The target was a DUF5666 domain-containing protein from an Acidobacteriota bacterium.

Target sequence: MLLPAVAAAHGGMREIRGTIQKVDTDSVIVKRVDGNIEAVQLTPSTTYKVGNAAGSRRDLRAGSRVVVHFGRDGKALEIHLPPRK

Starting antibody Fv, numbered sequentially along each chain: VH: QVQLQQSGAELVRPGTSVKVSCKASGYTFTDYYMQWIKQRPGQGLEWIGVISPDNGTTDYNANFKGKATLTADKSSSIVYMQLSSLTSDDSAVYFCARSEDWFDAIFDYWGQGTTLTVSS VL: DVVMTQTPLSLPVSLGDQASISCSSSQSSLDSDLKNILHWYLQKPGQSPKLLIYKGSNRASGVPDRFSGSGSGTYFTLKISRVEAEDLGVYFCSQAYGTKRTFGGGTKLEIK

The predicted pose of the binder on its target:
Amino acid sequence: MLLPAVAAAHGGMREIRGTIQKVDTDSVIVKRVDGNIEAVQLTPSTTYKVGNAAGSRRDLRAGSRVVVHFGRDGKALEIHLPPRK
Amino acid sequence: QVQLQQSGAELVRPGTSVKVSCKASGYTFTDYYMQWIKQRPGQGLEWIGVISPDNGTTDYNANFKGKATLTADKSSSIVYMQLSSLTSDDSAVYFCARSEDWFDAIFDYWGQGTTLTVSS
Amino acid sequence: DVVMTQTPLSLPVSLGDQASISCSSSQSSLDSDLKNILHWYLQKPGQSPKLLIYKGSNRASGVPDRFSGSGSGTYFTLKISRVEAEDLGVYFCSQAYGTKRTFGGGTKLEIK
């Protein structure tokens, strides 16, 4: 475990893509495009985008497509959602 | 019958702007997104951006921010792309393409293309 | 930035030959199988591109079964079991990554 290995997080930031199945208090359940179900932990630092605009946790909805970028702690860093219809 | 009909070829001078149209028919215009793609002669395809015609929300390839502006007119079922500050690098064929998903690169119907020539 | 590399750039064939076209992605995400975000298009001469294969292996509507897509990880292949004249043109792969979409540089399928 190397302290200077922080650079790997920049080049290998984890991303998942899928559809929101359920929104819980501190997490969102995502069915990934490969079919696997993953619980995504949210933090107060998690940021949200809806289309090209800043959003919030309120924009998370079951049935919505989603792209999640994870931080190094394995929790959601940034969540992208499509524009509302 | 889904159809995307684009406006005709444009010959313009450097430093000007141009607006290309894409008229949709044969489906519910606001149920789908519209993508724009650039193809320079002898080169591949480059994604420009996407618009939601339902509410006008857009997203752009960073390379086209400040260059391309997408708008939609729900009453006429037309999407527009304006290209500004034209240079010879903007000479290309431009396509509109429909997509069901905001994030993916599955474009099920394409317009016929609009050739833009930027010439001094 | 994700780079998609197609090989070969040009593929000369005789009608009836099998053809194989490859697409690889520089994306290194360990948790993604790129198959579900990788698609193929055919642009015939003088025409716009048309969707051919989506999600690695699914044929779009009206696409003959002589076309097949396969692959996993970051490497994918499009095969044509018996090339016909209507198959000539430029083949592009595409990928979604983050909020971006990227295309390969194209492979021209042409007569020897």

Every structure and outcome here was computed, and none rests on a binding measurement.

We began with VL S32K, at a CDR-L1 serine that had no steady hold on the target. Predicted affinity fell. The lysine found no partner either, and VH Thr58 lost its backbone hydrogen bond to target Asn52. Added positive charge may have been unwelcome near the target's arginines.

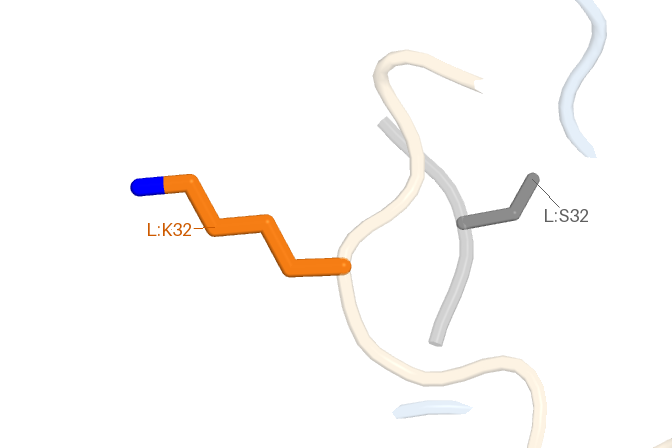
VL S32K is shown with the old binder laid onto the new pose, the old side chain gray and the new orange; target residues, blue elsewhere, are too distant to be drawn. Dashes in these pictures mark polar contacts in a single prediction; the description keeps to bonds found in a majority of the models.

Next came VL S28T/D31N/G98L. Ser28 grazed target Gly11, Asp31 grazed Arg14 and Arg32, and the Gly98 backbone hydrogen-bonded to Glu15 and Arg17. Predicted affinity hardly moved. Leu98 kept those bonds and reached target His69, Asn31 engaged Arg14 and Glu15, and Thr28 met Gly12. Extra contacts brought no net gain, so the starting design remained our template, the best design so far.

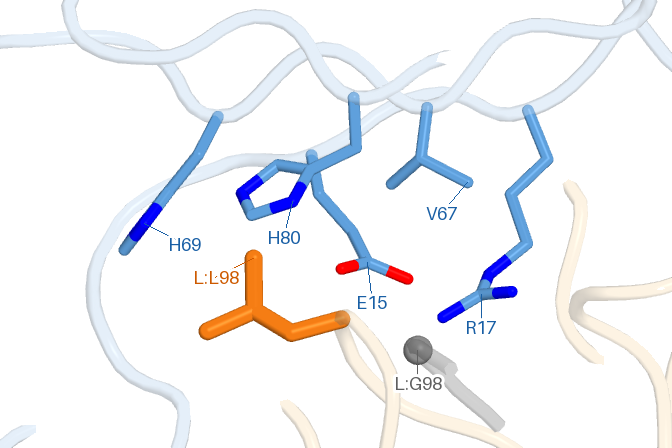
VL G98L is shown with target Glu15, Arg17, Val67, His69 and His80.

VH D101L replaced a CDR-H3 aspartate that formed a salt bridge with target Arg65. This was predicted to weaken binding greatly. Leucine only brushed the arginine, the pose shifted, and VL lost contacts with target Val33 and Arg17. The charge pair probably helped position the whole antibody.

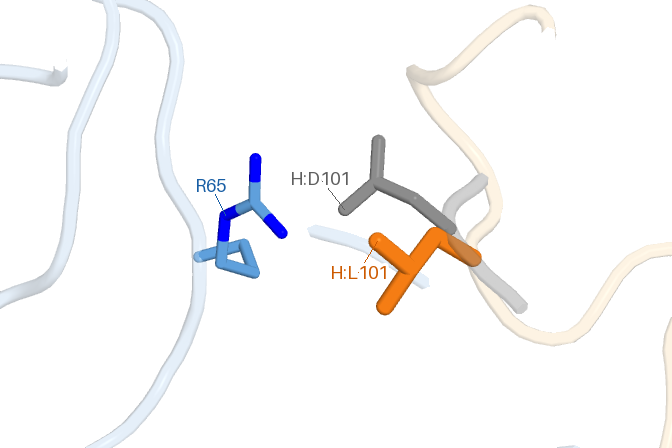
VH D101L is shown with target Arg65.

With VL Y97P, we changed a tyrosine in light contact with target Glu15 and Arg17. Predicted binding stayed about level, and the template stood. Proline grazed Arg17, while VH Asp104 gained a salt bridge to target Arg65. The aromatic ring apparently contributed little here.

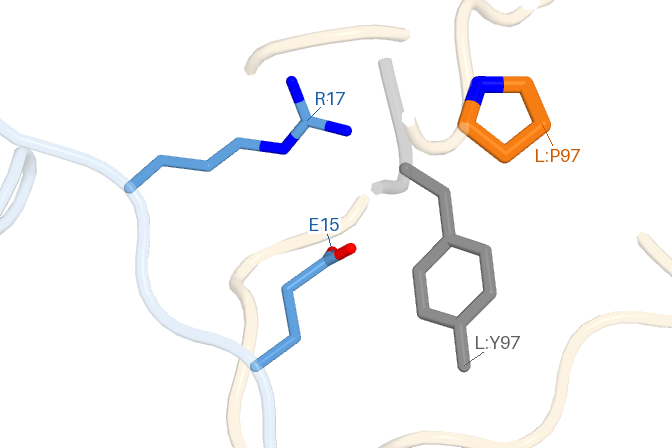
VL Y97P is shown with target Glu15 and Arg17.

The candidate VL S32E/G98D altered the unpartnered Ser32 along with Gly98, whose backbone bonded to target Glu15 and Arg17. Predicted affinity rose, and this became the template. Glu32 packed against target Ile16 and Arg17, forming a salt bridge and a hydrogen bond with the latter. Asp98 lay against Val67 and hydrogen-bonded to His69 and His80. Acids suit such arginine and histidine partners and plausibly outweighed the backbone bonds lost, though neither substitution could take sole credit.

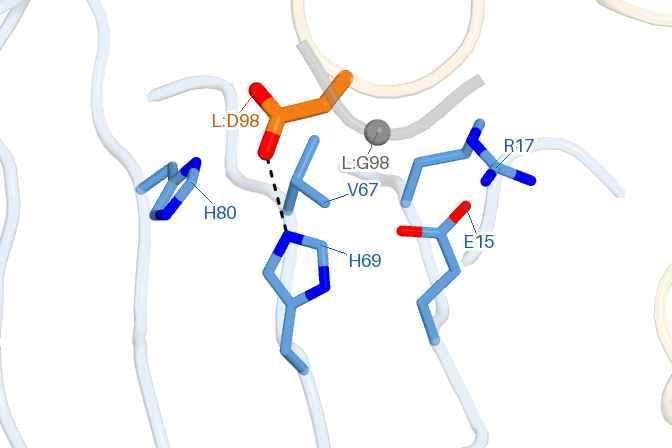
VL G98D is shown with target Glu15, Arg17, Val67, His69 and His80.

We then combined VH D101R with VL I37H/Y97F. Asp101 paired with target Arg65, Ile37 rested on Arg17, and Tyr97 skimmed Glu15. Predicted affinity fell sharply, and no reliable complex emerged. An arginine facing Arg65 was the obvious suspect, but the other substitutions could have contributed.

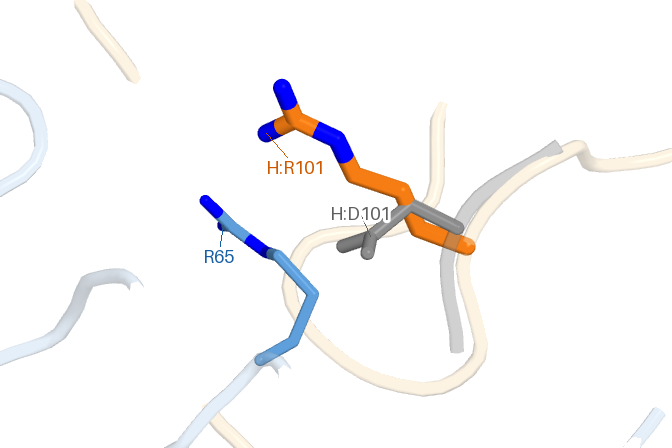
VH D101R is shown with target Arg65.

VH T57L/D101R came together with VL D98H. Thr57 sat against target Gly51 and Pro83, Asp101 held Arg65, and Asp98 bonded to His69 and His80. The candidate was predicted to bind far more weakly, with no dependable pose. Removing acids from two basic sites offered a likely explanation.

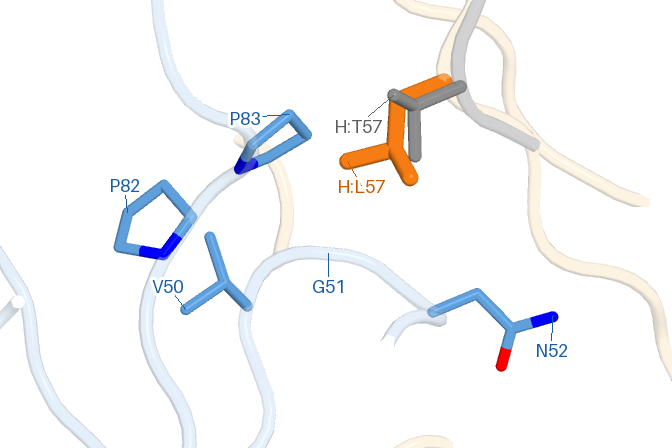
VH T57L is laid onto the earlier design's pose, with target Val50, Gly51, Asn52, Pro82 and Pro83.

Another candidate paired VH T57L, at that same Gly51 and Pro83 contact, with VL D33H, where the aspartate just reached target Asp34. Predicted affinity dropped. Leu57 kept Pro83 but lost Gly51, and His33 remained marginal. VH gained contacts with target Lys85 and Arg17, yet VL Glu32 lost its salt bridge to Arg17, which may have mattered more.

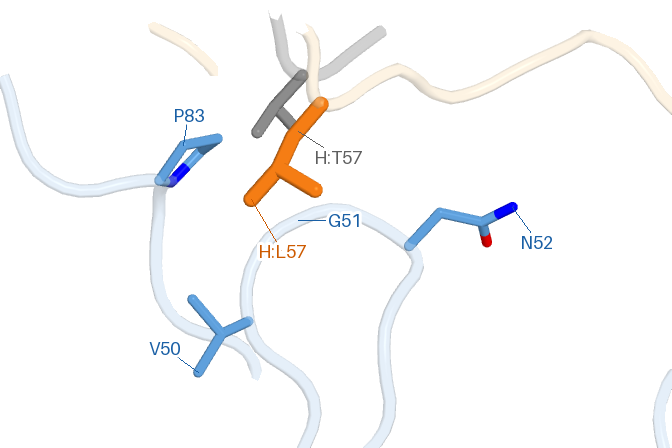
VH T57L is shown with target Val50, Gly51, Asn52 and Pro83.

VH D101I/F103I was tried with VL D33N. Beyond the Asp101 bridge and the faint Asp33 contact, this involved Phe103, which nestled among target Arg65, Val66, Val67, His80, Leu81 and Pro82. A steep fall in predicted affinity followed, and the antibody could not be placed with confidence. Losing both the charge and the broad ring probably undid the CDR-H3 grip.

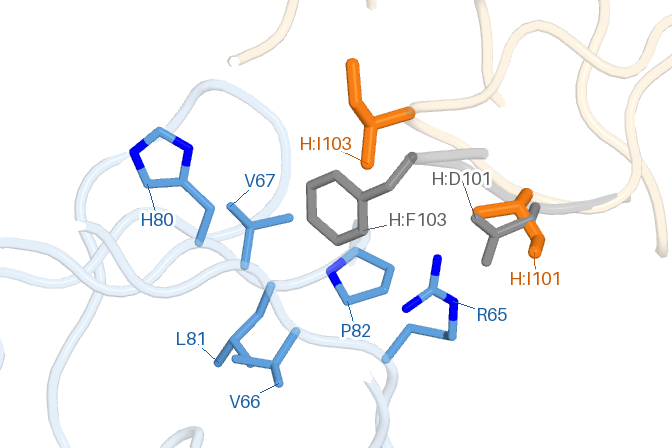
VH F103I/D101I is laid onto the earlier design's pose, with target Arg65, Val66, Val67, His80, Leu81 and Pro82.

In VH T57Y/D59S/F103N, the original residues touched target Gly51 and Pro83, the edge of Lys49, and the patch around Val67, respectively. This was predicted to weaken binding severely, leaving no trustworthy pose. A small, polar asparagine would cover that largely hydrophobic patch poorly, although its effect was not isolated.

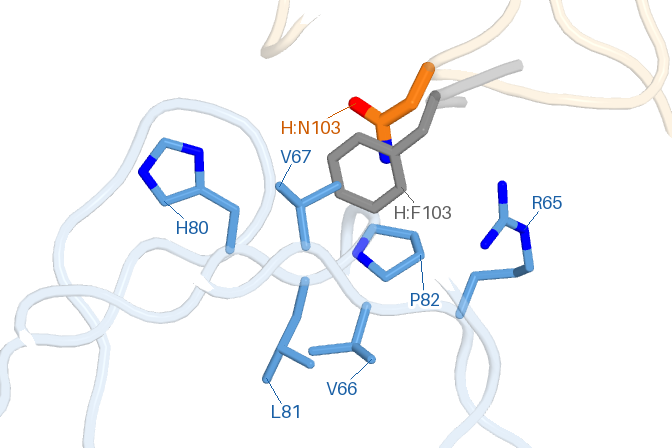
VH F103N is laid onto the earlier design's pose, with target Arg65, Val66, Val67, His80, Leu81 and Pro82.

VL E32S/I37L/D98G reversed the acids facing target Arg17 and the two histidines, and changed the isoleucine on Arg17. Down went the predicted affinity. Ser32 lost touch, Gly98 returned to its backbone bonds, and Leu37 stayed on Arg17, while VL Asp31 lost a salt bridge to target Arg14. That fitted a role for the acids, with the leucine as a complication.

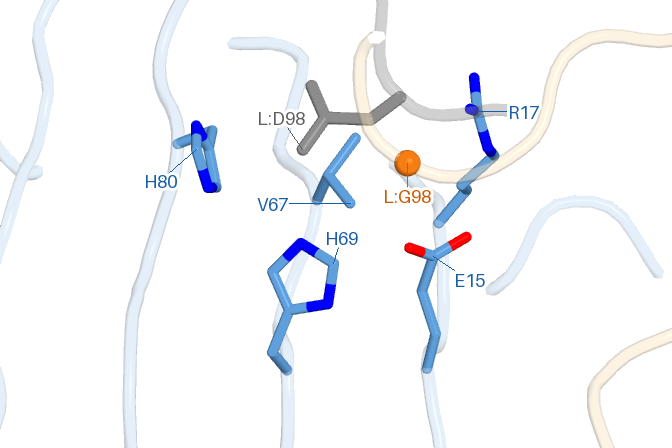
VL D98G is shown with target Glu15, Arg17, Val67, His69 and His80.

VL D98E lengthened the acid that touched target Val67, His69 and His80 by one methylene. It was predicted to weaken binding. Glutamate kept the histidine hydrogen bonds but came close to the like-charged target Glu15, and VL Asp31 and Glu32 lost salt bridges to Arg32 and Arg17. Reach seemed to matter as well as charge.

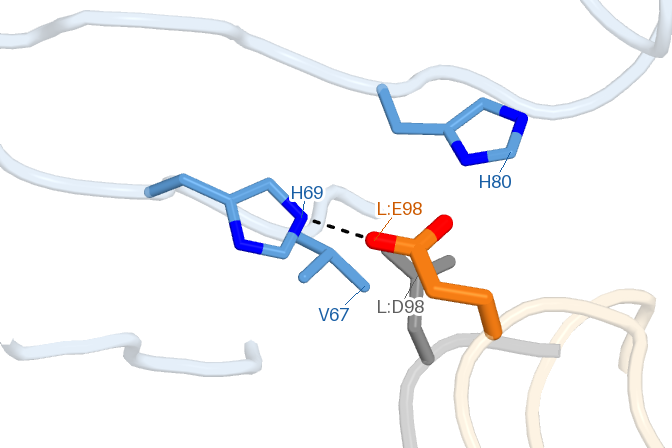
VL D98E is shown with target Val67, His69 and His80.

In CDR-H2, VH N55D replaced an asparagine hydrogen-bonded to the backbone of target Arg84. This was predicted to strengthen binding, and we carried it forward. Asp55 itself only brushed Pro83 and Arg84, but VH Asp31 regained a backbone bond to target Lys85, and VL Asp98 added contacts with Glu15 and His69. The local contacts did not explain the gain; longer-range attraction to Arg84 and Lys85 might.

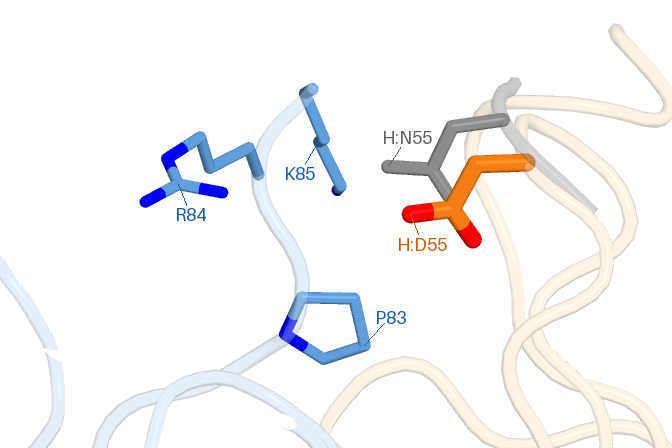
VH N55D is shown with target Pro83, Arg84 and Lys85.

VL I37L, now alone, exchanged the isoleucine on target Arg17 for its isomer. Predicted affinity declined. Leucine still lay on Arg17, and VH Trp102 even recovered a contact with target Gly51, so the contacts gave no clear reason. Perhaps isoleucine's branching supported the loop better.

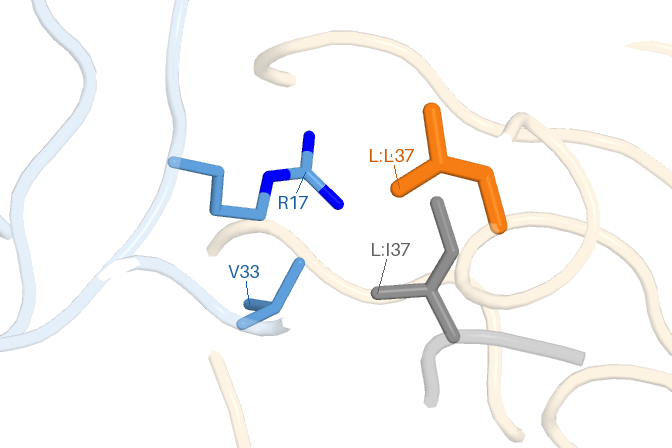
VL I37L is shown with target Arg17 and Val33.

We also tried VL L30F/K35S/N36R. Leu30 and Lys35 had no stable partners, while Asn36 packed on target Val33 and hydrogen-bonded to its backbone. Predicted affinity climbed, giving a new template. Phe30 lay against target Arg14, Arg36 spanned Val33 and Asp34, and Ser35 stayed free. A ring against an arginine and a positive charge near an aspartate were both plausible benefits, but their shares could not be separated.

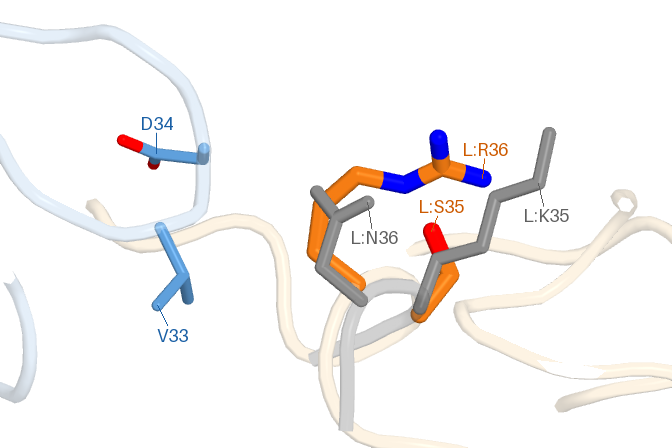
VL N36R/K35S is shown with target Val33 and Asp34.

VH Y33D replaced a CDR-H1 tyrosine resting on target Pro83 and Lys85. It was predicted to weaken binding dramatically. Aspartate made no lasting contact, and a new bridge from VH Asp104 to target Arg65 did not compensate. Even beside a lysine, this position seemed to need a ring's packing surface more than a charge.

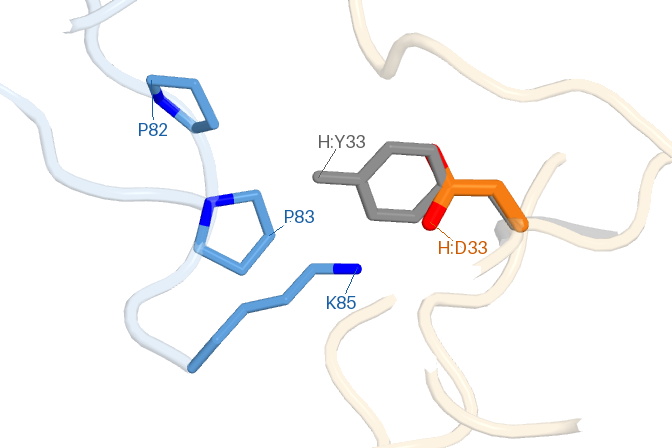
VH Y33D is shown with target Pro82, Pro83 and Lys85.

The best design overall therefore carried VH N55D and VL L30F/S32E/K35S/N36R/G98D. It had a confidently modelled interface and was predicted to bind far more strongly than the start.

Final design: VH: QVQLQQSGAELVRPGTSVKVSCKASGYTFTDYYMQWIKQRPGQGLEWIGVISPDDGTTDYNANFKGKATLTADKSSSIVYMQLSSLTSDDSAVYFCARSEDWFDAIFDYWGQGTTLTVSS VL: DVVMTQTPLSLPVSLGDQASISCSSSQSSFDEDLSRILHWYLQKPGQSPKLLIYKGSNRASGVPDRFSGSGSGTYFTLKISRVEAEDLGVYFCSQAYDTKRTFGGGTKLEIK

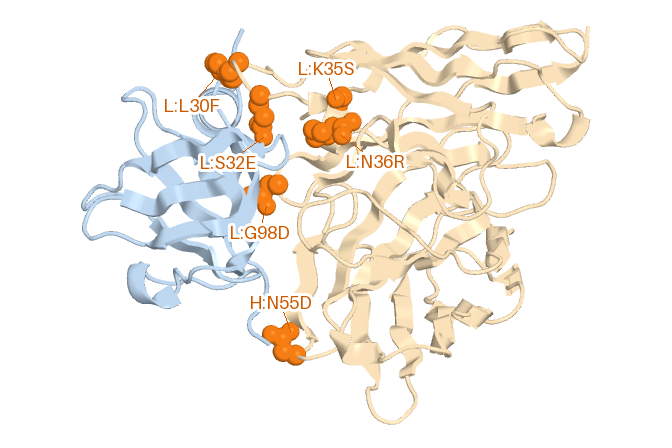
The final complex shows the target in pale blue, the binder in pale orange, and side chains that differ from the start as orange spheres.

So what did this target want? In VH, the predictions favored an acid at 101 against target Arg65 and a tyrosine at 33 on Pro83 and Lys85, each supported by a single substitution. They also favored aspartate at 55, near the basic tail. Phe103 covered the patch around target Val67 and Leu81, with Trp102 on the prolines, although Phe103 was only changed in combination and Trp102 never was.

In VL, the predictions favored glutamate at 32 and isoleucine at 37 against target Arg17, and a short acid at 98 for His69 and His80. Phe30 on target Arg14 and Arg36 beside Asp34 helped as part of a group that included Ser35.

The predictions argued against removing the Arg65 salt bridge, putting lysine at VL 32, lengthening the acid at VL 98, or trading the VH aromatic rings for smaller side chains. Acids were favored at particular basic sites, but not at the price of packing on the target's prolines.